Designing a minibinder against a DUF3126 protein

A phenylalanine sits on one strand of the site studied here, offering a broad aromatic surface among acidic side chains, histidines and a few aliphatic residues. The target is a DUF3126 domain-containing protein from Alphaproteobacteria, possibly a single domain of it, and the binder is a helical protein of 83 residues. Nothing was measured experimentally; all structures and binding effects are computational predictions.

Target sequence: MTRSEIARVQEYLRITFANPRIVVKPPKKQGQPVEVYCADEFIGVLHRDEDEGEVSYDLHMSILDLDLPPDPSDARGL

Starting binder: MSKREAVRIVRREIVRRFRDEYDEIKEKVRRTGDAEGVVREFFREFEPLFRKYGVEGKIEQLKRQGRSYYKELREAEREARAR

Here is the predicted structure of the unmutated complex.
Amino acid sequence: MTRSEIARVQEYLRITFANPRIVVKPPKKQGQPVEVYCADEFIGVLHRDEDEGEVSYDLHMSILDLDLPPDPSDARGL
Amino acid sequence: MSKREAVRIVRREIVRRFRDEYDEIKEKVRRTGDAEGVVREFFREFEPLFRKYGVEGKIEQLKRQGRSYYKELREAEREARAR
Repeated sequence: MTRSEIARVQEYLRITFANPRIVVKPPKKQGQPVEVYCADEFIGVLHRDEDEGEVSYDLHMSILDLDLPPDPSDARGL
Repeated sequence: MSKREAVRIVRREIVRRFRDEYDEIKEKVRRTGDAEGVVREFFREFEPLFRKYGVEGKIEQLKRQGRSYYKELREAEREARAR
């Protein structure tokens, strides 16, 4: 991915999620993973896909059970 | 140190190491045709780190974090198997 593509996807994500703390981190070397952070925490990897001449970008975010907060109804009820 | 904070520290180190070694990991997948095996070996090297922070019980869940990288690793695996 080019630096321009990274900047454009970052802006798209920030607008779409209304979150200015989303960062698409440029890799140090071409061909390395493009990592995505929110509030300085790693959330996933961005992939450039090209199929039938069409370009798209996939954000893969793994949501782990260990990261889930308690059920809001349980926290309210104690 | 809370368990949640310990997990966060370990995750940051795993992500950092994966990033730093990515070219070697991808090349190993190309050579072996076995992305799952390569990732399994990579995580085995972190067992001492998990013990250091007292989060050995979370190792299997943290391995799932690697799924974010699997698209590109599976691409390298397919290329190796096509030869």

The starting design met the target with its first and third helices. On helix 1, V15 rested against that phenylalanine, the target's F42, while R8, R11, R12 and R19 paired with target acids. On helix 3, Q61 and L62 lay against the target's L66, Q65 and Y69 against its F42, and S68, K71 and E72 around its H47. Each mutant was made from the current lead, initially this design, and compared with it.

With Q61S, the target was predicted to be held about as tightly. The glutamine, on helix 3, had touched the target's L66 and hydrogen-bonded to its backbone. The shorter serine kept the contact but lost the bond, which suggests that this bond contributed little. The mutation was not kept.

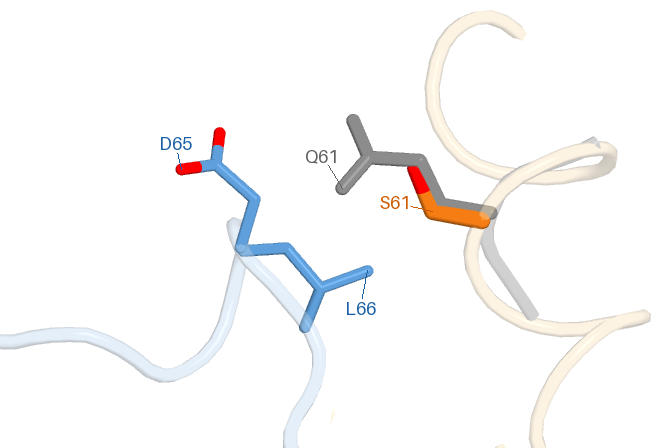
Close-up of Q61S with target D65 and L66, showing the old side chain in gray, the new one in orange and target residues in blue. Each close-up shows one of several predicted models, with close polar atoms joined by dashes; the text goes by what most predictions agree on, which may be fewer bonds.

Once E72D was made, the modelled interaction was essentially preserved. The helix 3 glutamate had lain against the target's H47 and hydrogen-bonded to it, whereas aspartate, one carbon shorter, only grazed it. The binder's S68 picked up a contact with target G44. The bond to H47 appeared dispensable, and the lead stayed the same.

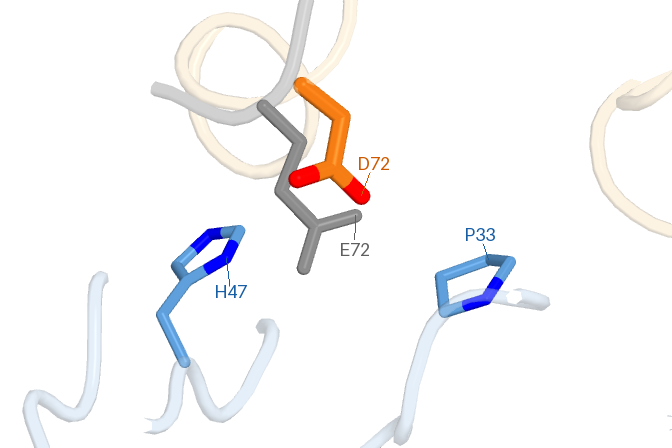
Close-up of E72D with target P33 and H47.

The predicted effect of R11Y on binding was a large loss. This helix 1 arginine had formed a salt bridge with the target's D67, and the tyrosine mutant could not be placed reliably on the target. A rigid, neutral ring cannot replace a flexible positive side chain opposite an acid, which is a plausible cause. R11 was retained.

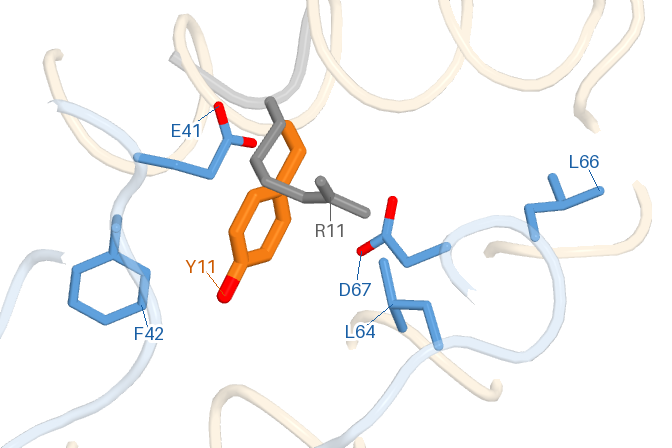
Close-up of R11Y with target E41, F42, L64, L66 and D67.

After R67E, the binder was expected to bind much as before. The arginine on helix 3 had only brushed the target's H60 and S62, and the glutamate brushed H60 alone. The binder's E72 also lost its hydrogen bond to target H47. Tolerance of a charge reversal suggested a peripheral position, and the mutation was set aside.

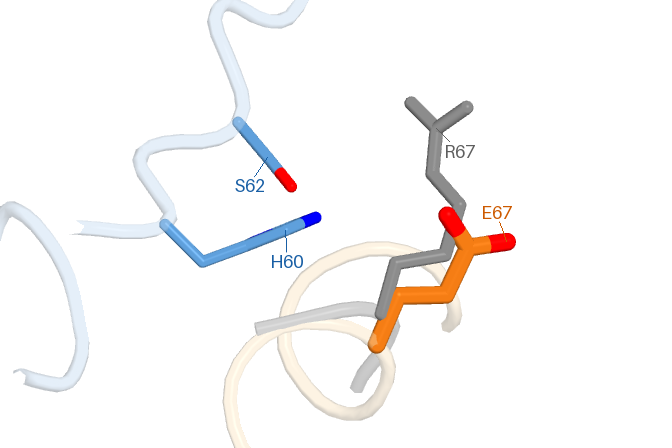
Close-up of R67E with target H60 and S62.

With S68R, the target was predicted to be held more weakly. This helix 3 serine nestled against the target's V45 and H60, hydrogen-bonding to both the side chain and backbone of H60, while its own backbone bonded to target H47. The arginine mutant gave no dependable bound structure, probably because so long a side chain did not fit that close approach. The serine stayed.

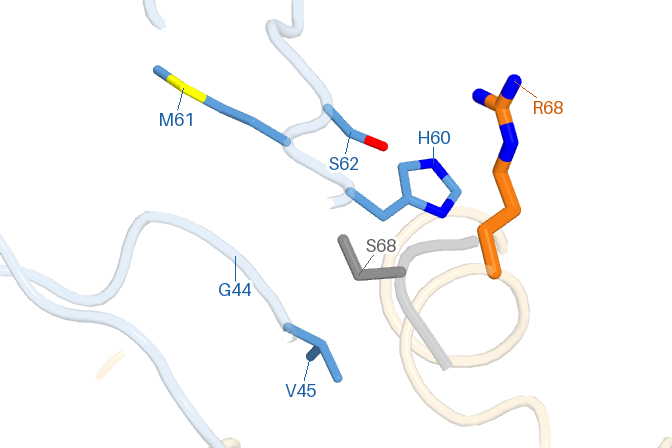
Close-up of S68R with target G44, V45, H60, M61 and S62.

Once Q61E was introduced, the computed interaction remained about as strong. Like serine before it, glutamate kept the contact with target L66 and gave up the backbone hydrogen bond. It also brought a negative charge near the target's D65, at no evident cost. Position 61 thus seemed accommodating, and the lead was unchanged.

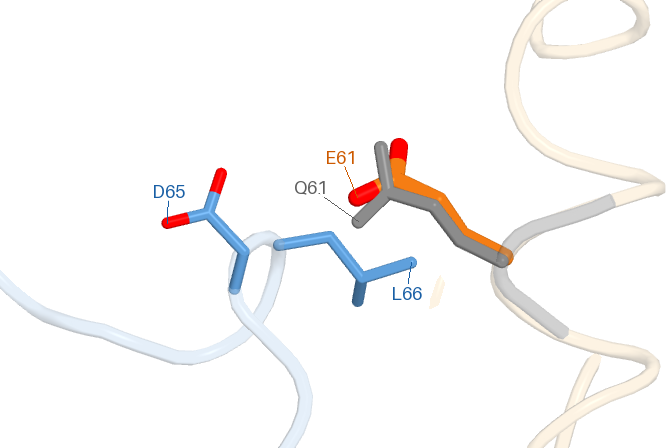
Close-up of Q61E with target D65 and L66.

The binding prediction for K58N was a gain. Both lysine and asparagine, in the loop before helix 3, touched the target's L66. Nearby, the binder's Q65 shifted from target F42 to L64. Asparagine often suits turns and helix ends and may have settled this loop, although the contacts alone did not explain the gain. This mutant became the current lead.

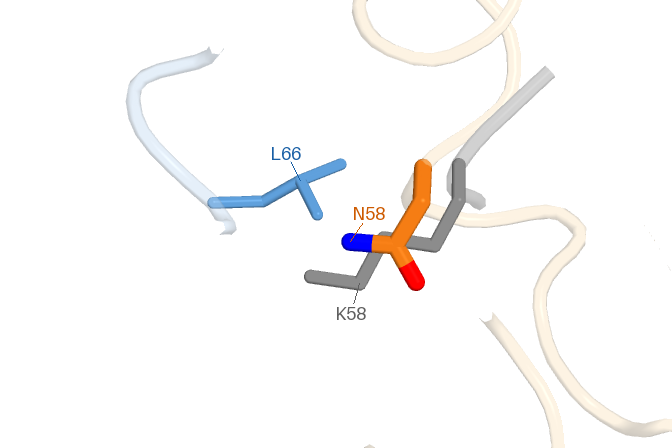
Close-up of K58N with target L66.

After Q65W, the binder was predicted to bind far more loosely. In the current lead, this helix 3 glutamine lay against the target's L64. Tryptophan reached F42 and S62 as well, but the binder lost contacts from R8 to target E41 and from L62 to target L66, along with a hydrogen bond from its R64 backbone to target S62. The bulky ring seemed to gain local contact at its neighbours' expense, and it was rejected.

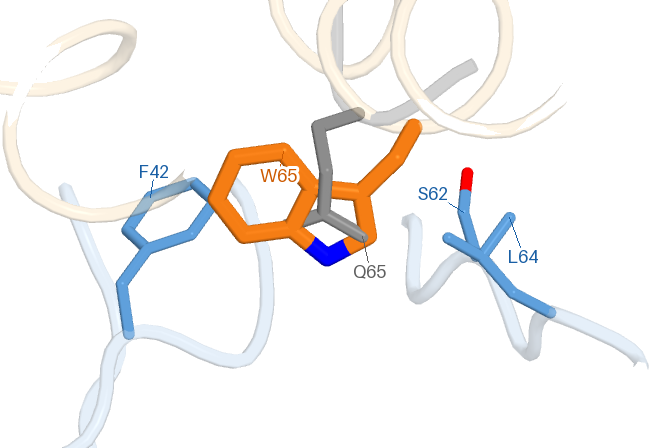
Close-up of Q65W with target F42, S62 and L64.

With P48D, the target was expected to be held more tightly. Neither residue at this helix 2 position made lasting contact with the target. Elsewhere, the binder's Q61 gained contact with target D65 and a hydrogen bond to the L66 backbone, its Q65 returned to F42, and its R64 left L64. Proline lacks the backbone hydrogen used in helical bonding, so replacing it may have helped indirectly through the fold. The lead now carried P48D/K58N.

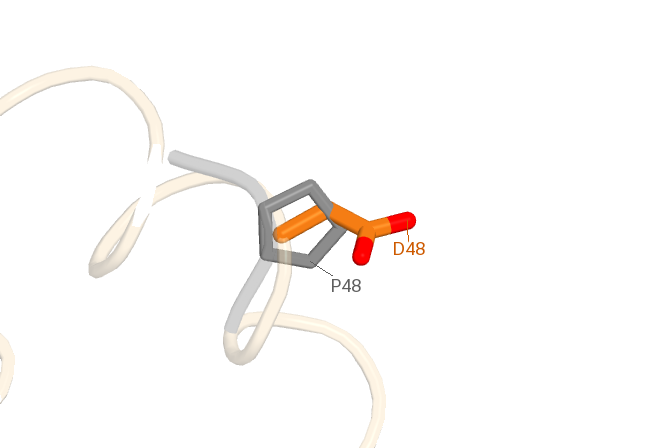
Close-up of P48D, with no target residue near enough to be drawn.

Once I59R was added, the modelled interaction was strengthened. Neither isoleucine nor arginine at this helix 3 position engaged the target consistently. However, the binder's Y22 gained contact with target Q32, its K71 with D49, and its S68 formed a hydrogen bond to S62, while its Y69 lost one to E35. A subtle repositioning of the helices is one possible explanation. The current lead became P48D/K58N/I59R.

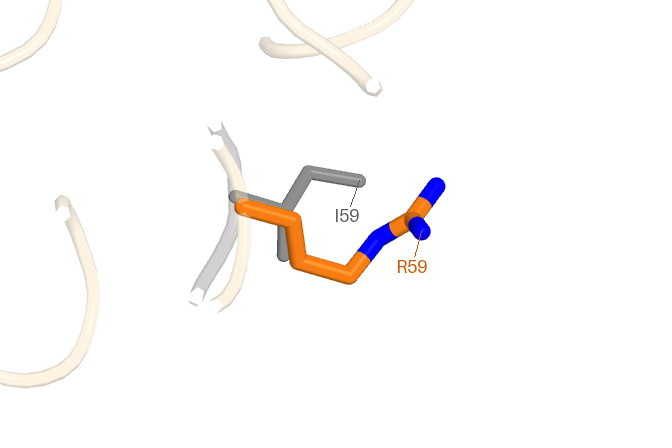
Close-up of I59R, with no target residue near enough to be drawn.

The computed result for S68R, repeated on this lead, was a large loss of binding. Of the serine's contacts with target V45, H47, H60 and S62, arginine kept only a hydrogen bond to S62. The binder's Q61, L62 and K71 also lost contacts, and gains at its N58, Q65 and Y69 evidently did not compensate. Both S68R mutants pointed to a need for a small residue here, and serine was again retained.

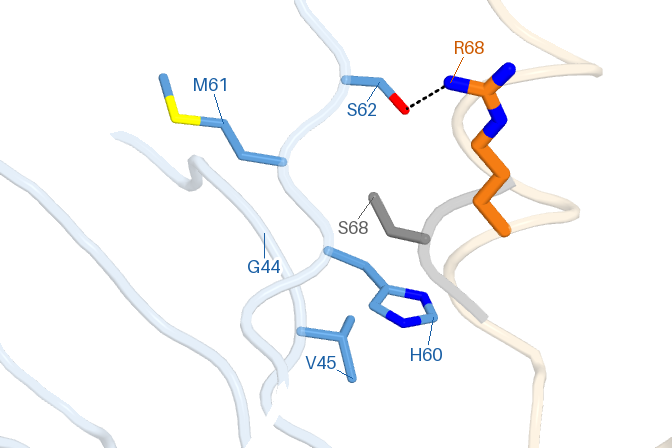
Close-up of S68R with target G44, V45, H60, M61 and S62.

After R67K, the binder was expected to bind about as before. Lysine preserved the positive charge and, like arginine, merely skimmed the target's H60 and S62. This fitted the earlier indifference to glutamate, and the mutation was not carried forward.

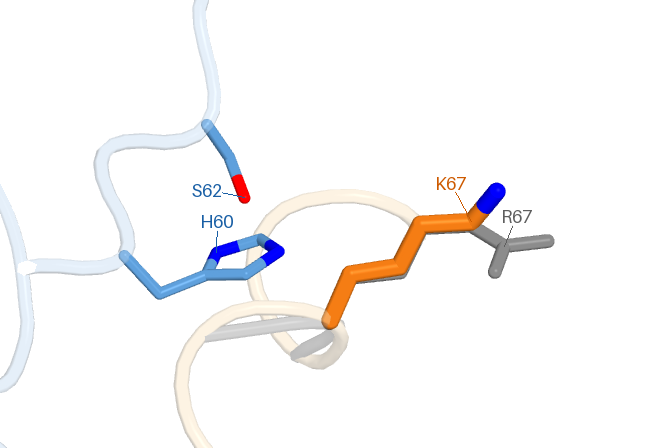
Close-up of R67K with target H60 and S62.

With D20G, the target was predicted to be held more weakly. The helix 1 aspartate had made only glancing contact with the target's Q32, and glycine made no lasting contact. The binder's Y22, S68 and K71 lost the interactions they had gained with I59R, although its R19, Q65 and S68 picked up others. Glycine's flexibility tends to destabilize helices, which may have mattered more than the lost side-chain contact. D20 stayed.

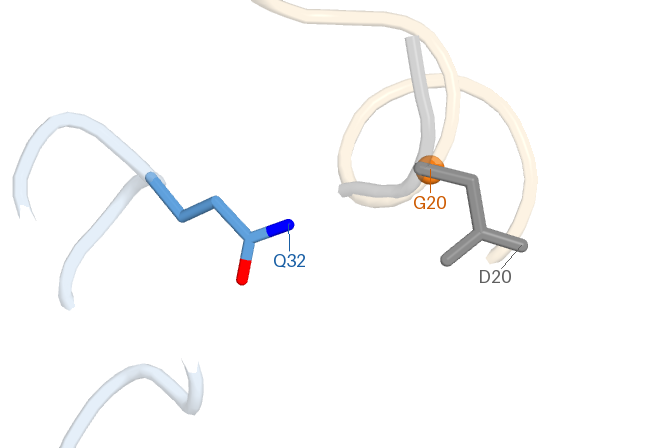
Close-up of D20G with target Q32.

Once Y22W was made, the predicted interaction was about as strong as in the current lead. Both rings, projecting from helix 1, lay against the target's Q32 and P33. Tryptophan added a hydrogen bond to the backbone of target G31, and the binder's R19 backbone bonded to Q32. Either aromatic residue seemed to suit this loop, but the extra bonds brought no clear benefit, so tyrosine remained.

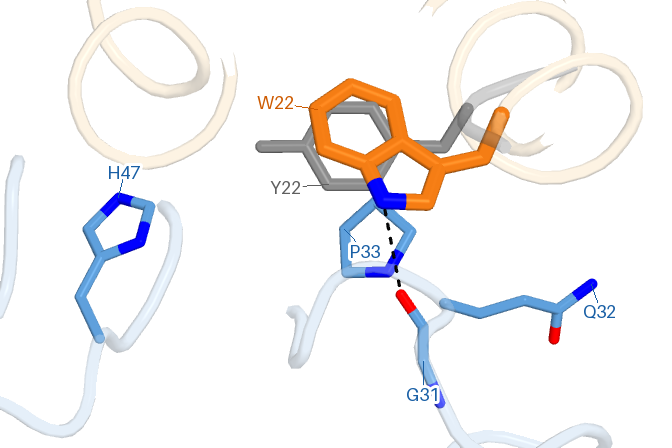
Close-up of Y22W with target G31, Q32, P33 and H47.

The binding prediction for R67H was essentially no change. Where arginine had grazed the target's H60 and S62, histidine bonded to H60 through its backbone. The binder's S68 gained a backbone hydrogen bond to target S62 but lost its close contact and side-chain bond with H60. The exchange apparently balanced out, and the lead was unaltered.

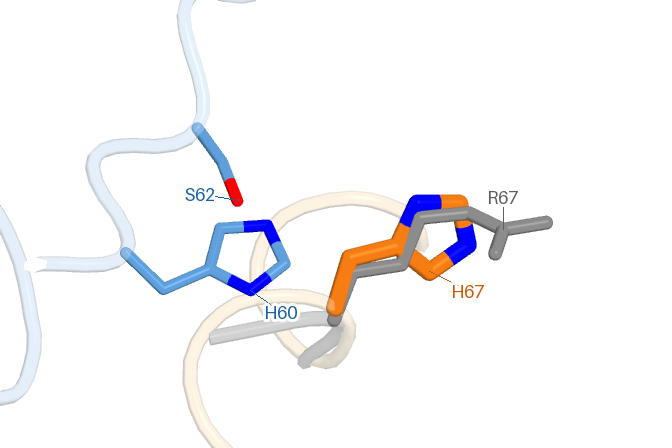
Close-up of R67H with target H60 and S62.

After R19K, the binder was expected to bind far more loosely. This helix 1 arginine had touched the target's P33, formed a salt bridge with E35 and hydrogen-bonded to Y37, despite lying near the positive K25. Lysine touched P33 and E35 but made neither polar interaction. Among changes elsewhere, the binder's K71 lost its close contact with target D49. Charge alone seemed insufficient, probably because arginine's longer, forked end can serve two partners at once. R19 was kept.

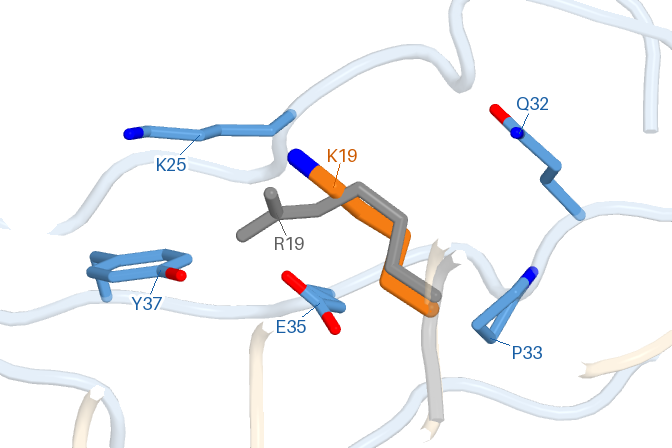
Close-up of R19K with target K25, Q32, P33, E35 and Y37.

With Q65E, the target was predicted to be held far more weakly. Glutamate touched the target's F42 just as glutamine had, but the binder's V7 and L62 lost contact with target L66, and its Y22 with Q32, while its R19, S68 and Y69 made new contacts. Since the shapes are nearly identical, the likely cost was placing a negative charge against a hydrophobic patch on an acidic surface. Together with Q65W, this suggested that both size and neutrality mattered here. The mutation was rejected.

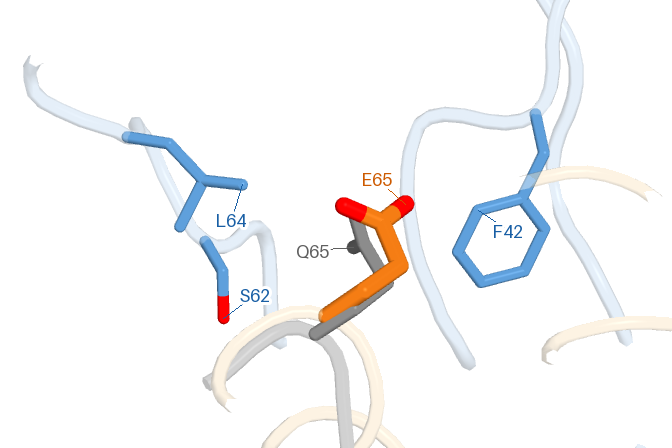
Close-up of Q65E with target F42, S62 and L64.

The best design overall was P48D/K58N/I59R, predicted to bind far better than the starting design, with a confidently modelled interface.

Final binder: MSKREAVRIVRREIVRRFRDEYDEIKEKVRRTGDAEGVVREFFREFEDLFRKYGVEGNREQLKRQGRSYYKELREAEREARAR

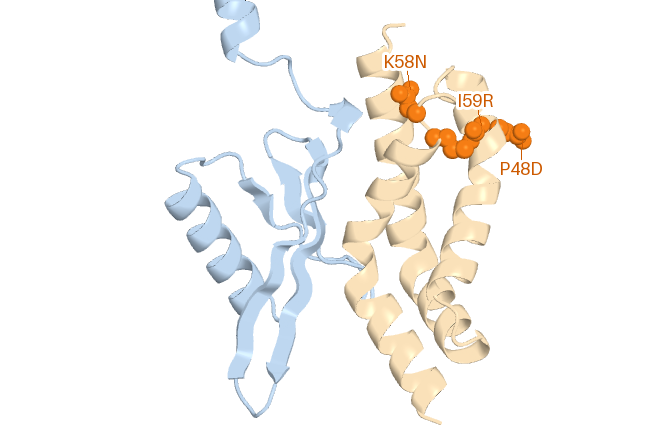
The whole final complex, with the target in pale blue, the binder in pale orange and side chains that differ from the start as orange spheres.

For this target, the predictions favored arginines on binder helix 1 facing acids: R11 at target D67, and R19 at E35 and Y37. On helix 3, they favored a small serine at 68 against target V45 and H60, and a neutral, medium-sized glutamine at 65 beside F42. An aromatic residue at binder position 22 suited target Q32 and P33. The binder's R8 and R12 at target E41, V15 at F42, L62 at L66, Y69 at P33 and V45, and K71 at D49 and D58 completed the main interface but were never varied.

Binder positions 61, 67 and 72 tolerated the substitutions tried, while the predicted gains came from D48, N58 and R59, at or beyond the interface edge. The predictions argued against tyrosine at 11, lysine at 19, glycine at 20, bulk or negative charge at 65, and a long side chain such as arginine at 68.